# Editing a minibinder against mycothiol acetyltransferase

A tryptophan on one helix of mycothiol acetyltransferase marks the site approached by this 66-residue, three-helix minibinder. All structures and binding outcomes here come from computation, and none has been measured.

Target sequence: MQIRQAWPDDASAVAGVYVRSWQAAFAGLVPQHYLDAMEPSREESEWKTRIAETRWPSSGVLVAETEAGIVGFAGFGPSQETPAVAEIGTLYAMPEAWGTGIGKQLMLATLTALGQADYTQATLWVLEDNERARRFYEAAGWHADGTAVQDTTGGASLNKLRYRRPVG

Starting binder: SEERAERFLRRVRRRLARMGMSGLLPAFRAYLEARRERARAAGDPEGDSDDAYGITLFEFMRPVQQ

The predicted pose of the binder on its target:
Amino acid sequence: MQIRQAWPDDASAVAGVYVRSWQAAFAGLVPQHYLDAMEPSREESEWKTRIAETRWPSSGVLVAETEAGIVGFAGFGPSQETPAVAEIGTLYAMPEAWGTGIGKQLMLATLTALGQADYTQATLWVLEDNERARRFYEAAGWHADGTAVQDTTGGASLNKLRYRRPVG
Amino acid sequence: SEERAERFLRRVRRRLARMGMSGLLPAFRAYLEARRERARAAGDPEGDSDDAYGITLFEFMRPVQQ
């Protein structure tokens, strides 16, 4: 298993991680033909643009690659808070990769890049009700910093907590 | 029907528990009920089916996944 910078030609594989994670998570609950009709190509051009616009090490996308291909990724860049604070905007792994250490390796590689970019702190947002993710971040040295926002984007009202940790 | 929706919600509860996301169930319940009310108001009986509930779950979970 290798962690490396993504490049635009990885966009198809990154979109595939996203799609396969959804298919695995919802098998048996979402109609199978609906899941089978999901196409990575719908997300691919967006990911190609996102990857192409990164400025290493201040922003970037990292991928976790195995013999089976890319199984996880992380995206990061400057926060909206201040220029000296980074944000990890995405951290995804296929469900079969959960509990294998891949998420921790992606996060450690991200934190290394943030240190190279001279950020002093990193932030991320996590849903209050996502206890699995919260346990993962807390075990990795993150803490809730007291900021919360309500996200109503999907028509449901969900609380997000900001987590923070030092870099370096 | 209400009974069908509650059976679906029990299945969702079990799945969310395995994913470590049990806290999302109340929000999903509210979201599903709102969608069912709109389907009733529009006279759409297929909006109260297991397939419609599953599609509603898919839409609900899209912004949740990181």
């Amino acid at each position: 298993m290798q962690i490396r910078q993504a490049w635009p030609d990885d966009a198809s594989a990154v979109a595939g991680v996203y799609v396969r994670s959804w298919q695995a998570a919802f098998a048996g609950l979402v109609p199978q033909h609906y899941l089978d009709a999901m196409e990575p190509s719908r997300e691919e051009s967006e990911w190609k643009t996102r990857i192409a616009e990164t400025r290493w090490p201040s922003s970037g996308v990292l991928v976790a690659e195995t013999e089976a291909g890319i199984v996880g990724f992380a995206g990061f860049g400057p926060s909206q808070e201040t220029p000296a604070v980074a944000e990890i905007g995405t951290l995804y792994a296929m469900p079969e990769a959960w509990g294998t250490g891949i998420g921790k390796q992606l996060m450690l590689a991200t934190l290394t890049a943030l240190g190279q970019a001279d950020y002093t702190q990193a932030t991320l947002w996590v849903l209050e009700d996502n206890e699995r993710a919260r346990r993962f971040y807390e075990a990795a040295g993150w803490h809730a910093d007291g900021t919360a926002v309500q996200d109503t984007t999907g028509g449901a009202s969900l609380n997000k907590l900001r987590y923070r940790r030092p870099v370096g | 029907s209400e009974e069908r929706a509650e059976r679906f919600l029990r299945r969702v509860r079990r799945r969310l528990a395995r994913m470590g996301m049990s806290g999302l169930l109340p929000a999903f319940r509210a979201y599903l009920e709102a969608r069912r009310e709109r389907a009733r108001a529009a006279g759409d009986p297929e909006g109260d089916s297991d397939d419609a509930y599953g599609i509603t779950l898919f839409e609900f979970m899209r912004p949740v996944q990181q």

The binder's third helix lies against the target's Trp22, Phe26, Pro31 and Tyr34. Its first helix meets the target loop holding Leu29, and its second reaches the target's Asp129 and Leu158. Each round makes one edit to the parent sequence, meaning the best design so far.

## Around the target's Trp22, Leu29 and Leu158

Round 1. The binder's Gln65, ending the third helix, rests on the target's Trp22. What happens with valine in place of Gln65?

Result: Predicted binding is essentially unchanged, and the parent sequence stays. Valine also touches Trp22, so being nonpolar seems insufficient for a gain here.

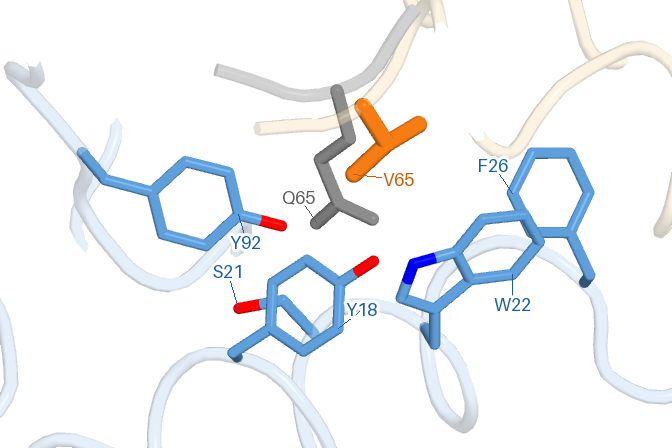
Valine in place of Gln65 near the target's Trp22 and Phe26, with the old side chain gray, the new one orange and target residues blue. Throughout, dashed lines are the polar contacts of just the one model drawn; only those that persist from model to model count as bonds in the text.

Round 2. In the first helix, the binder's Phe8 packs against the target's Leu29. How does methionine in place of Phe8 fare?

Result: The design is far inferior by the score and is dropped. No reliable bound arrangement emerges, so new contacts cannot be read. The rigid ring may support Leu29, or the binder's own fold, better than a flexible chain.

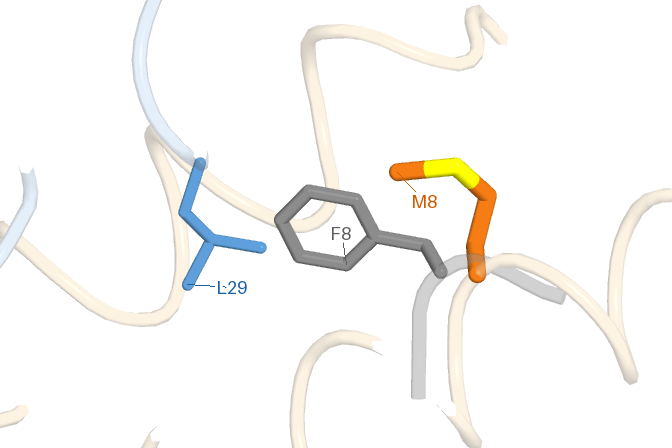
Methionine in place of Phe8, beside the target's Leu29.

Round 3. The binder's Leu24, in the second helix, touches the target's Asp129 and Leu158. What does lysine in place of Leu24 do?

Result: Predicted binding is much weaker, and leucine stays. The model cannot place this binder with confidence. Lysine could in principle pair with Asp129, but putting a charge against Leu158 probably costs more.

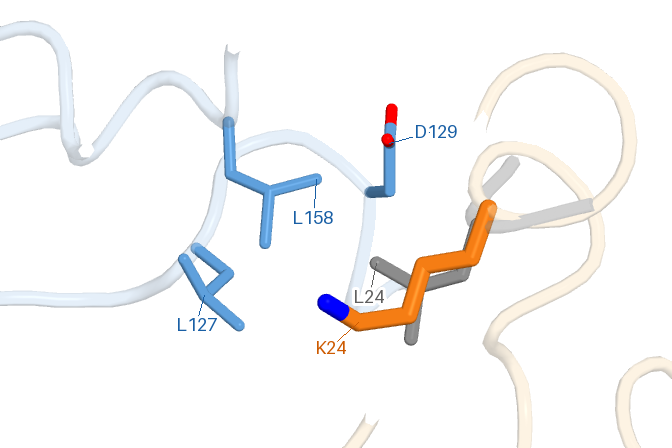
Lysine in place of Leu24, with the target's Leu127, Asp129 and Leu158.

Round 4. The binder's Gln65 still lies on the target's Trp22. What follows from methionine in place of Gln65?

Result: The design is predicted to bind more tightly and becomes the parent sequence. Met65 touches both Trp22 and Phe26 of the target. Elsewhere, the binder's Met19 gains the target's Ala25 and Phe26, and binder Leu57 gains target Val30. Methionine likely combines the reach valine lacks with a nonpolar character that suits aromatic rings better than glutamine's amide.

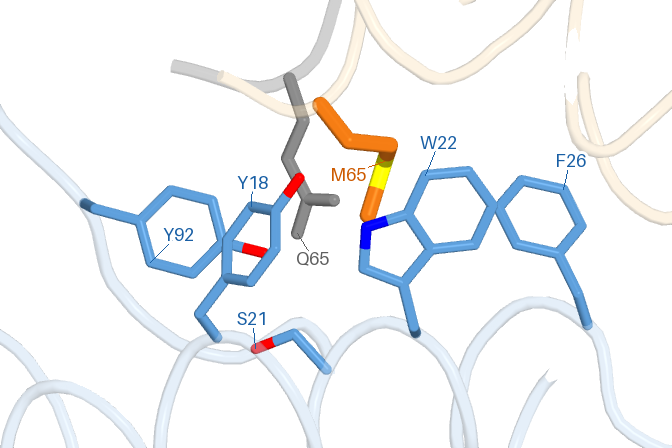
Methionine in place of Gln65, near the target's Ser21, Trp22 and Phe26.

## Beside the target's Pro31 and Gly154

Round 5. The binder's Gly54, in the third helix, only grazes the target's Leu29, Val30 and Pro31. What is the effect of alanine in place of Gly54?

Result: The edit is expected to reduce affinity and is discarded. Ala54 meets the target's Pro31, and binder Leu24 gains target Leu158. However, the binder's Asp51 leaves Pro31, and its Tyr31 loses packing and a hydrogen bond with the target's Gly154. Even a methyl group may nudge the helix out of position.

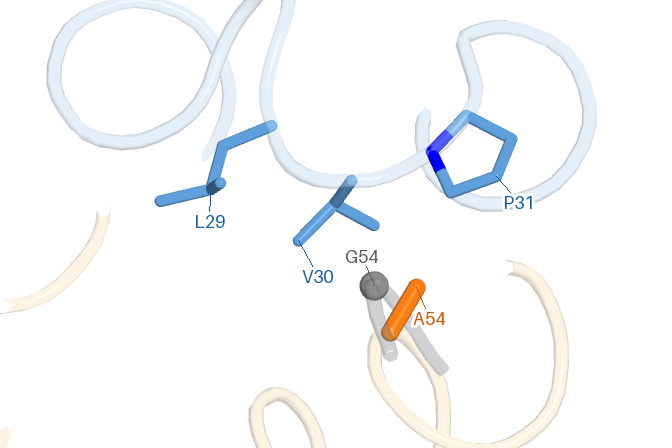
Alanine in place of Gly54, facing the target's Leu29, Val30 and Pro31.

Round 6. The binder's Arg35, in the second helix, just brushes the target's Gly154. What comes of glutamate in place of Arg35?

Result: By the score the two are about level, so the parent sequence stands. Glu35 makes no lasting contact with the target, and the binder's Tyr31 stops packing on Gly154. Positive charge appears dispensable here.

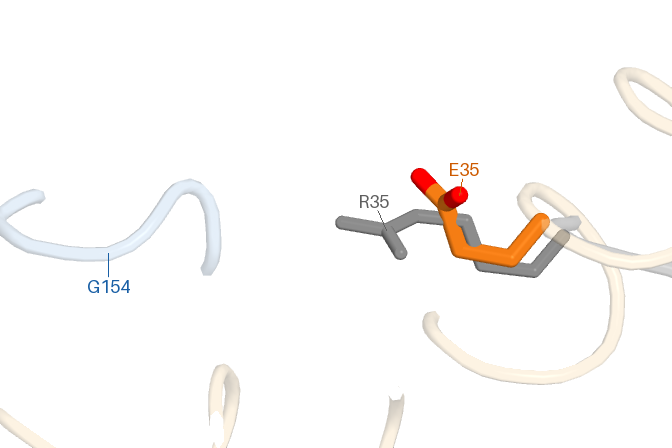
Glutamate in place of Arg35, near the target's Gly154.

Round 7. With the binder's Arg35 again skimming the target's Gly154, how does glutamine in place of Arg35 compare?

Result: This design is superior by the score, and Gln35 is carried forward alongside Met65. Glutamine has no persistent target contact. Binder Leu24 gains target Leu158, while binder Tyr31 stops packing on Gly154. A neutral residue may suit this spot better than either charge, but the contacts do not explain the gain.

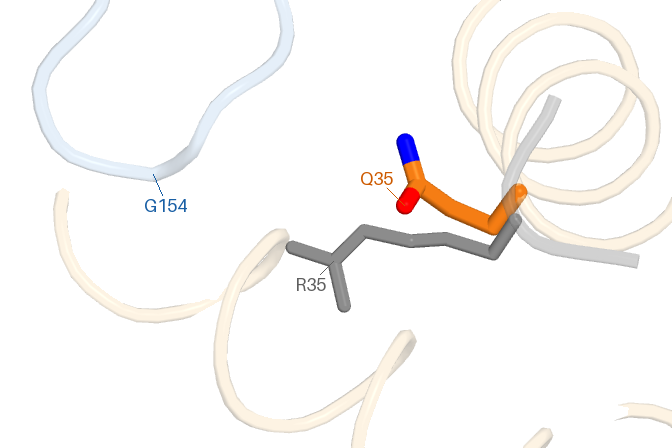
Glutamine in place of Arg35, near the target's Gly154.

## Along the binder's first and third helices

Round 8. The binder's Arg15, in the first helix, hydrogen-bonds to the backbone of the target's Ala25 and Ala27 and packs on its Leu29. What happens with tryptophan in place of Arg15?

Result: Predicted binding is weaker, so arginine remains. Trp15 keeps the Ala25 bond and lies against the target's Ala25, Phe26 and Leu29, but loses the Ala27 bond. Although the binder's Phe58 gains contacts, its Met19 comes off Ala25 and Phe26. The bulky ring probably displaces that methionine.

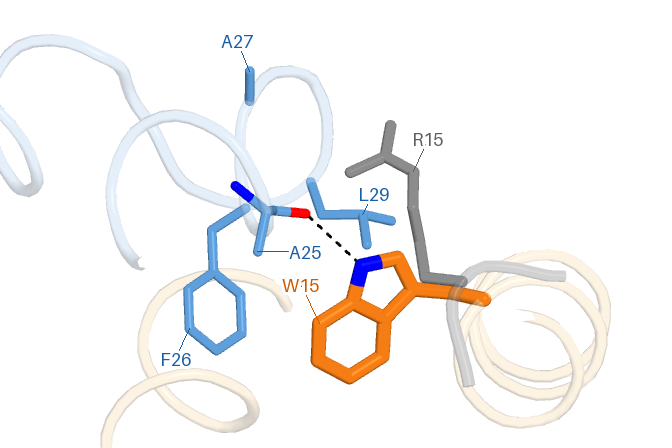
Tryptophan in place of Arg15, with the target's Ala25, Phe26, Ala27 and Leu29.

Round 9. The binder's Arg13, also in the first helix, has no regular partner on the target. What does glutamate in place of Arg13 do?

Result: Expected affinity hardly moves, and the edit is not kept. Glu13 also stays clear of the target, which probably explains why reversing the charge matters little.

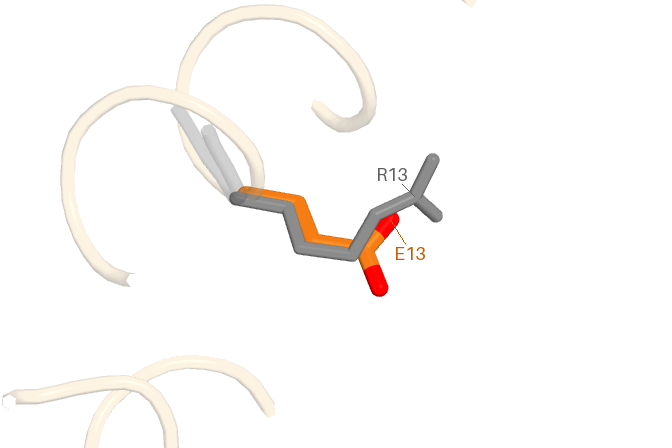
Glutamate in place of Arg13, with no target residue near enough to show.

Round 10. Further along that helix, the binder's Arg18 makes no stable target contact. How does glutamate in place of Arg18 fare?

Result: The design is predicted to bind about as tightly, leaving the parent sequence unchanged. Glu18 finds no partner either. The binder's Arg15 loses its bond to the target's Ala27, suggesting that this bond alone does not account for round 8.

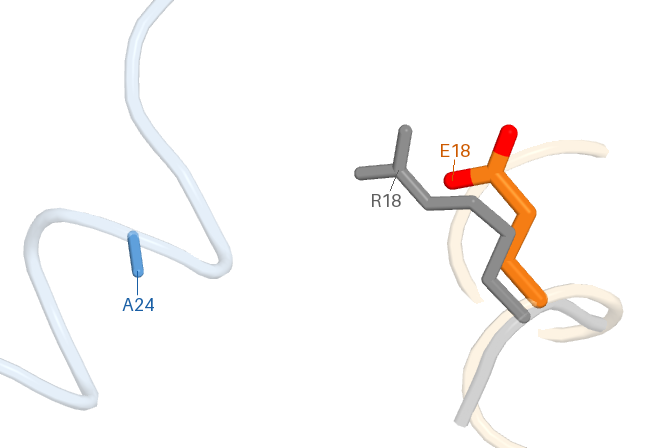
Glutamate in place of Arg18, near the target's Ala24.

Round 11. The binder's Thr56 sits in the third helix without consistently touching the target. What follows from valine in place of Thr56?

Result: Predicted binding stays much the same, and threonine is retained. Valine is similar in shape and likewise makes no steady contact, so the target seems indifferent to the hydroxyl group.

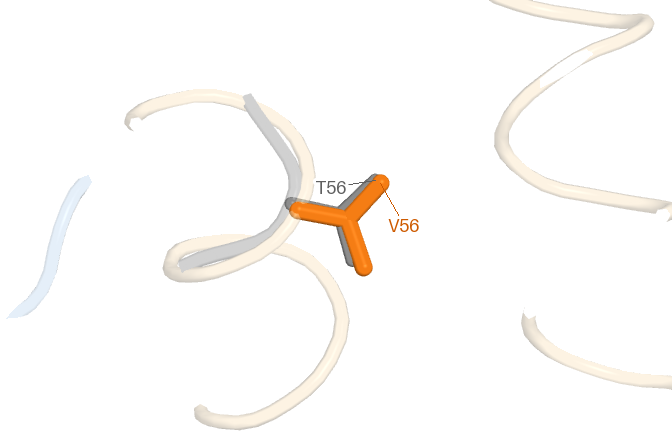
Valine in place of Thr56, with no target residue close enough to draw.

Round 12. Late in the third helix, the binder's Pro63 packs against the target's Gly154. What is the effect of arginine in place of Pro63?

Result: The variant is predicted to bind more weakly and is set aside. Arg63 touches the target's Thr153 instead. New contacts form with the target's Arg132 and Leu158, but binder Phe8 leaves target Leu29, and binder Met19 leaves target Ala25 and Phe26. Such distant changes suggest that proline helps set how the whole binder sits.

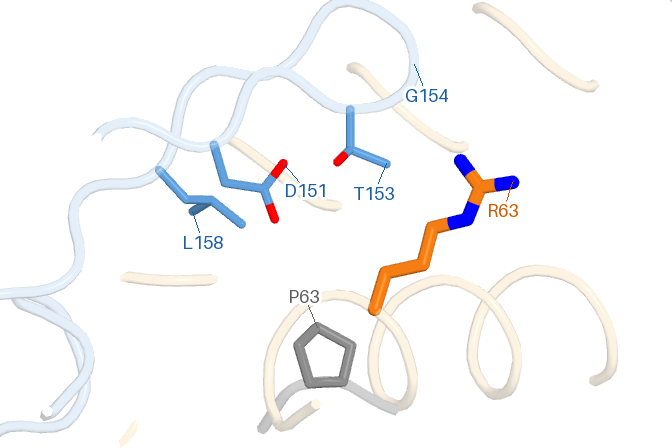
Arginine in place of Pro63, with the target's Asp151, Thr153, Gly154 and Leu158.

## The target's surface from Trp22 to Tyr34

Round 13. Ending the first helix, the binder's Met19 contacts the target's Ala25, Phe26 and Trp98. What comes of glutamine in place of Met19?

Result: The edit is expected to reduce affinity sharply and is not adopted. Gln19 keeps Ala25 and Trp98 and forms a backbone hydrogen bond with the target's Arg132, but loses Phe26. The binder's Leu24, Arg62 and Met65 also shed contacts. A polar amide is probably a poor fit for this largely nonpolar patch.

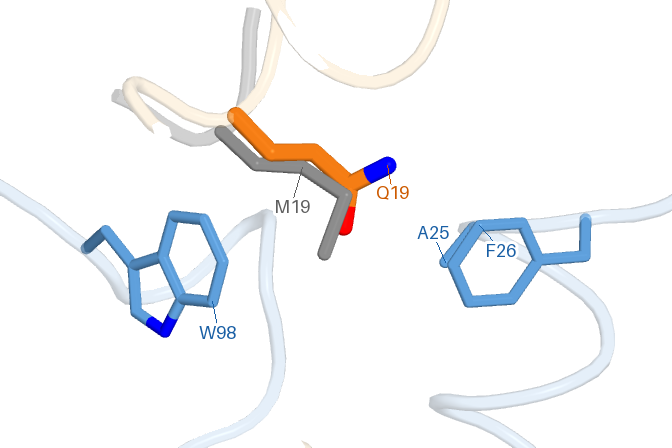
Glutamine in place of Met19, among the target's Ala25, Phe26 and Trp98.

Round 14. The binder's Gly54 lightly touches the target's Leu29, Val30 and Pro31. How does tyrosine in place of Gly54 compare?

Result: Predicted binding is far weaker, and glycine stays. Tyr54 packs against the target's Val30, Pro31 and Tyr34. Despite some further new contacts, binder Phe8 loses target Leu29, and binder Met19 loses target Phe26 and Trp98. Taken with alanine, this suggests a tight space where a larger side chain does more harm.

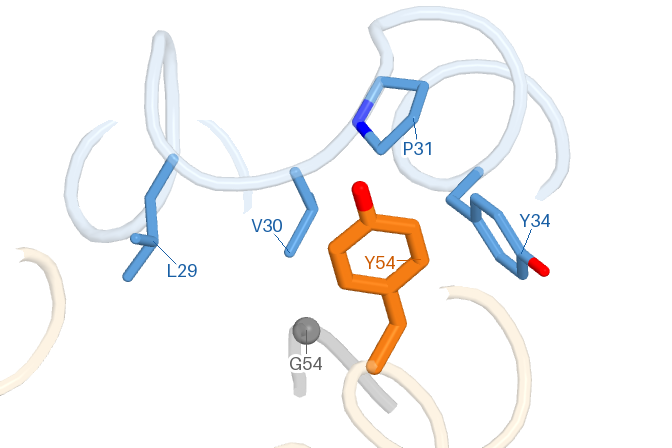
Tyrosine in place of Gly54, against the target's Leu29, Val30, Pro31 and Tyr34.

Round 15. In the third helix, the binder's Leu57 nestles against the target's Phe26, Leu29 and Val30. What does phenylalanine in place of Leu57 do?

Result: The design is inferior by the score, so leucine is kept. Phe57 holds Phe26 and Leu29 but loses Val30. The binder's Phe58 gains contacts, while its Met61 leaves the target's Trp22. The larger, flat ring likely shifts the helix.

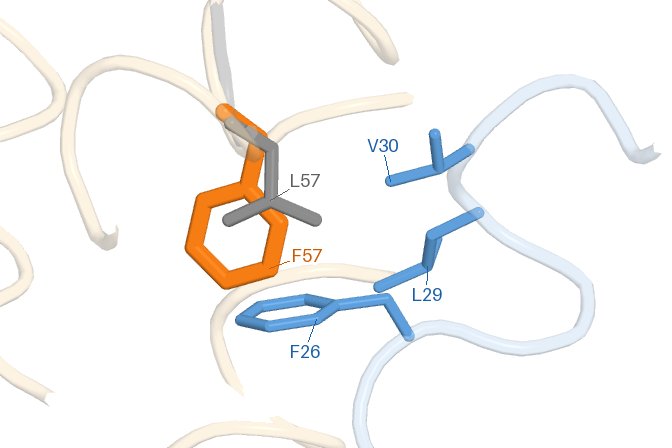
Phenylalanine in place of Leu57, with the target's Phe26, Leu29 and Val30.

Round 16. The binder's Met65 now touches the target's Ser21, Trp22 and Phe26. What happens with glutamine in place of Met65?

Result: The variant is predicted to bind more weakly, and methionine remains. Gln65 keeps Trp22 and gains packing and a backbone hydrogen bond with the target's Tyr18, but gives up Ser21 and Phe26. The binder's Met19 also loses Phe26. As in round 4, covering that ring appears to matter.

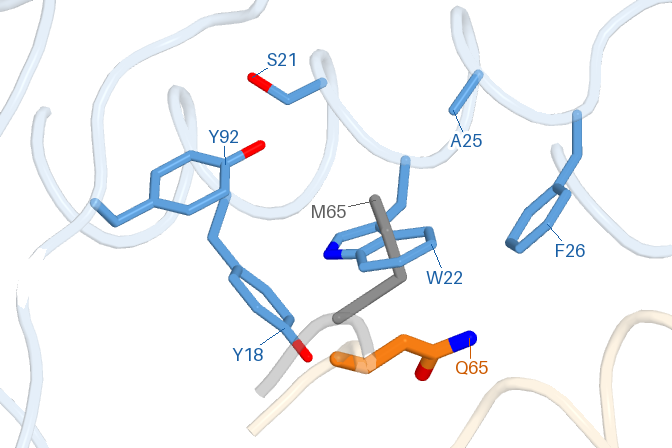
Glutamine in place of Met65, near the target's Tyr18, Ser21, Trp22 and Phe26.

## The whole interface

The best design comes from round 7, with glutamine in place of Arg35 and methionine in place of Gln65. It is far superior to the start by the score, and its interface is modelled with confidence.

Final binder: SEERAERFLRRVRRRLARMGMSGLLPAFRAYLEAQRERARAAGDPEGDSDDAYGITLFEFMRPVMQ

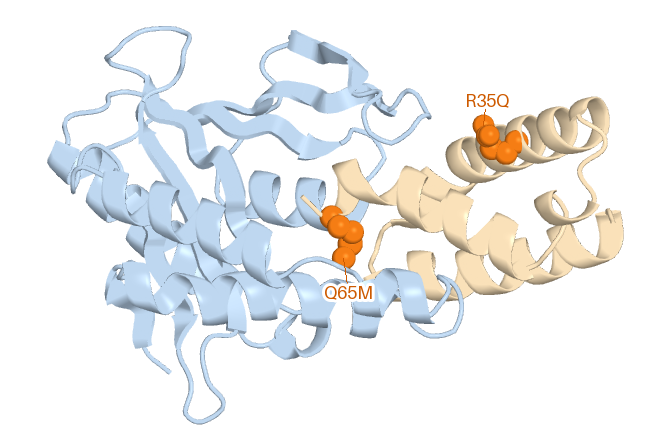
The final complex, with the target pale blue, the binder pale orange and the side chains that differ from the start as orange spheres.

The predictions favor nonpolar side chains of well-matched size. On the binder, that means methionine at 19 and 65 and leucine at 57 around the target's Phe26, phenylalanine at 8 against its Leu29, and leucine at 24 against its Leu158. The binder's Phe58 and Met61 also cover the target's Trp22, though neither was edited.

They also favor the binder's Arg15 for bonding to the target's backbone, Gly54 for close approach, Pro63 beside the target's Gly154, and neutral Gln35 at the edge. Binder positions 13, 18 and 56 tolerate the edits tried. The changes to avoid, by these predictions, are polar or charged residues at 19 and 24, glutamine at 65, and added bulk at 15, 54, 57 and 63, even where it creates new contacts.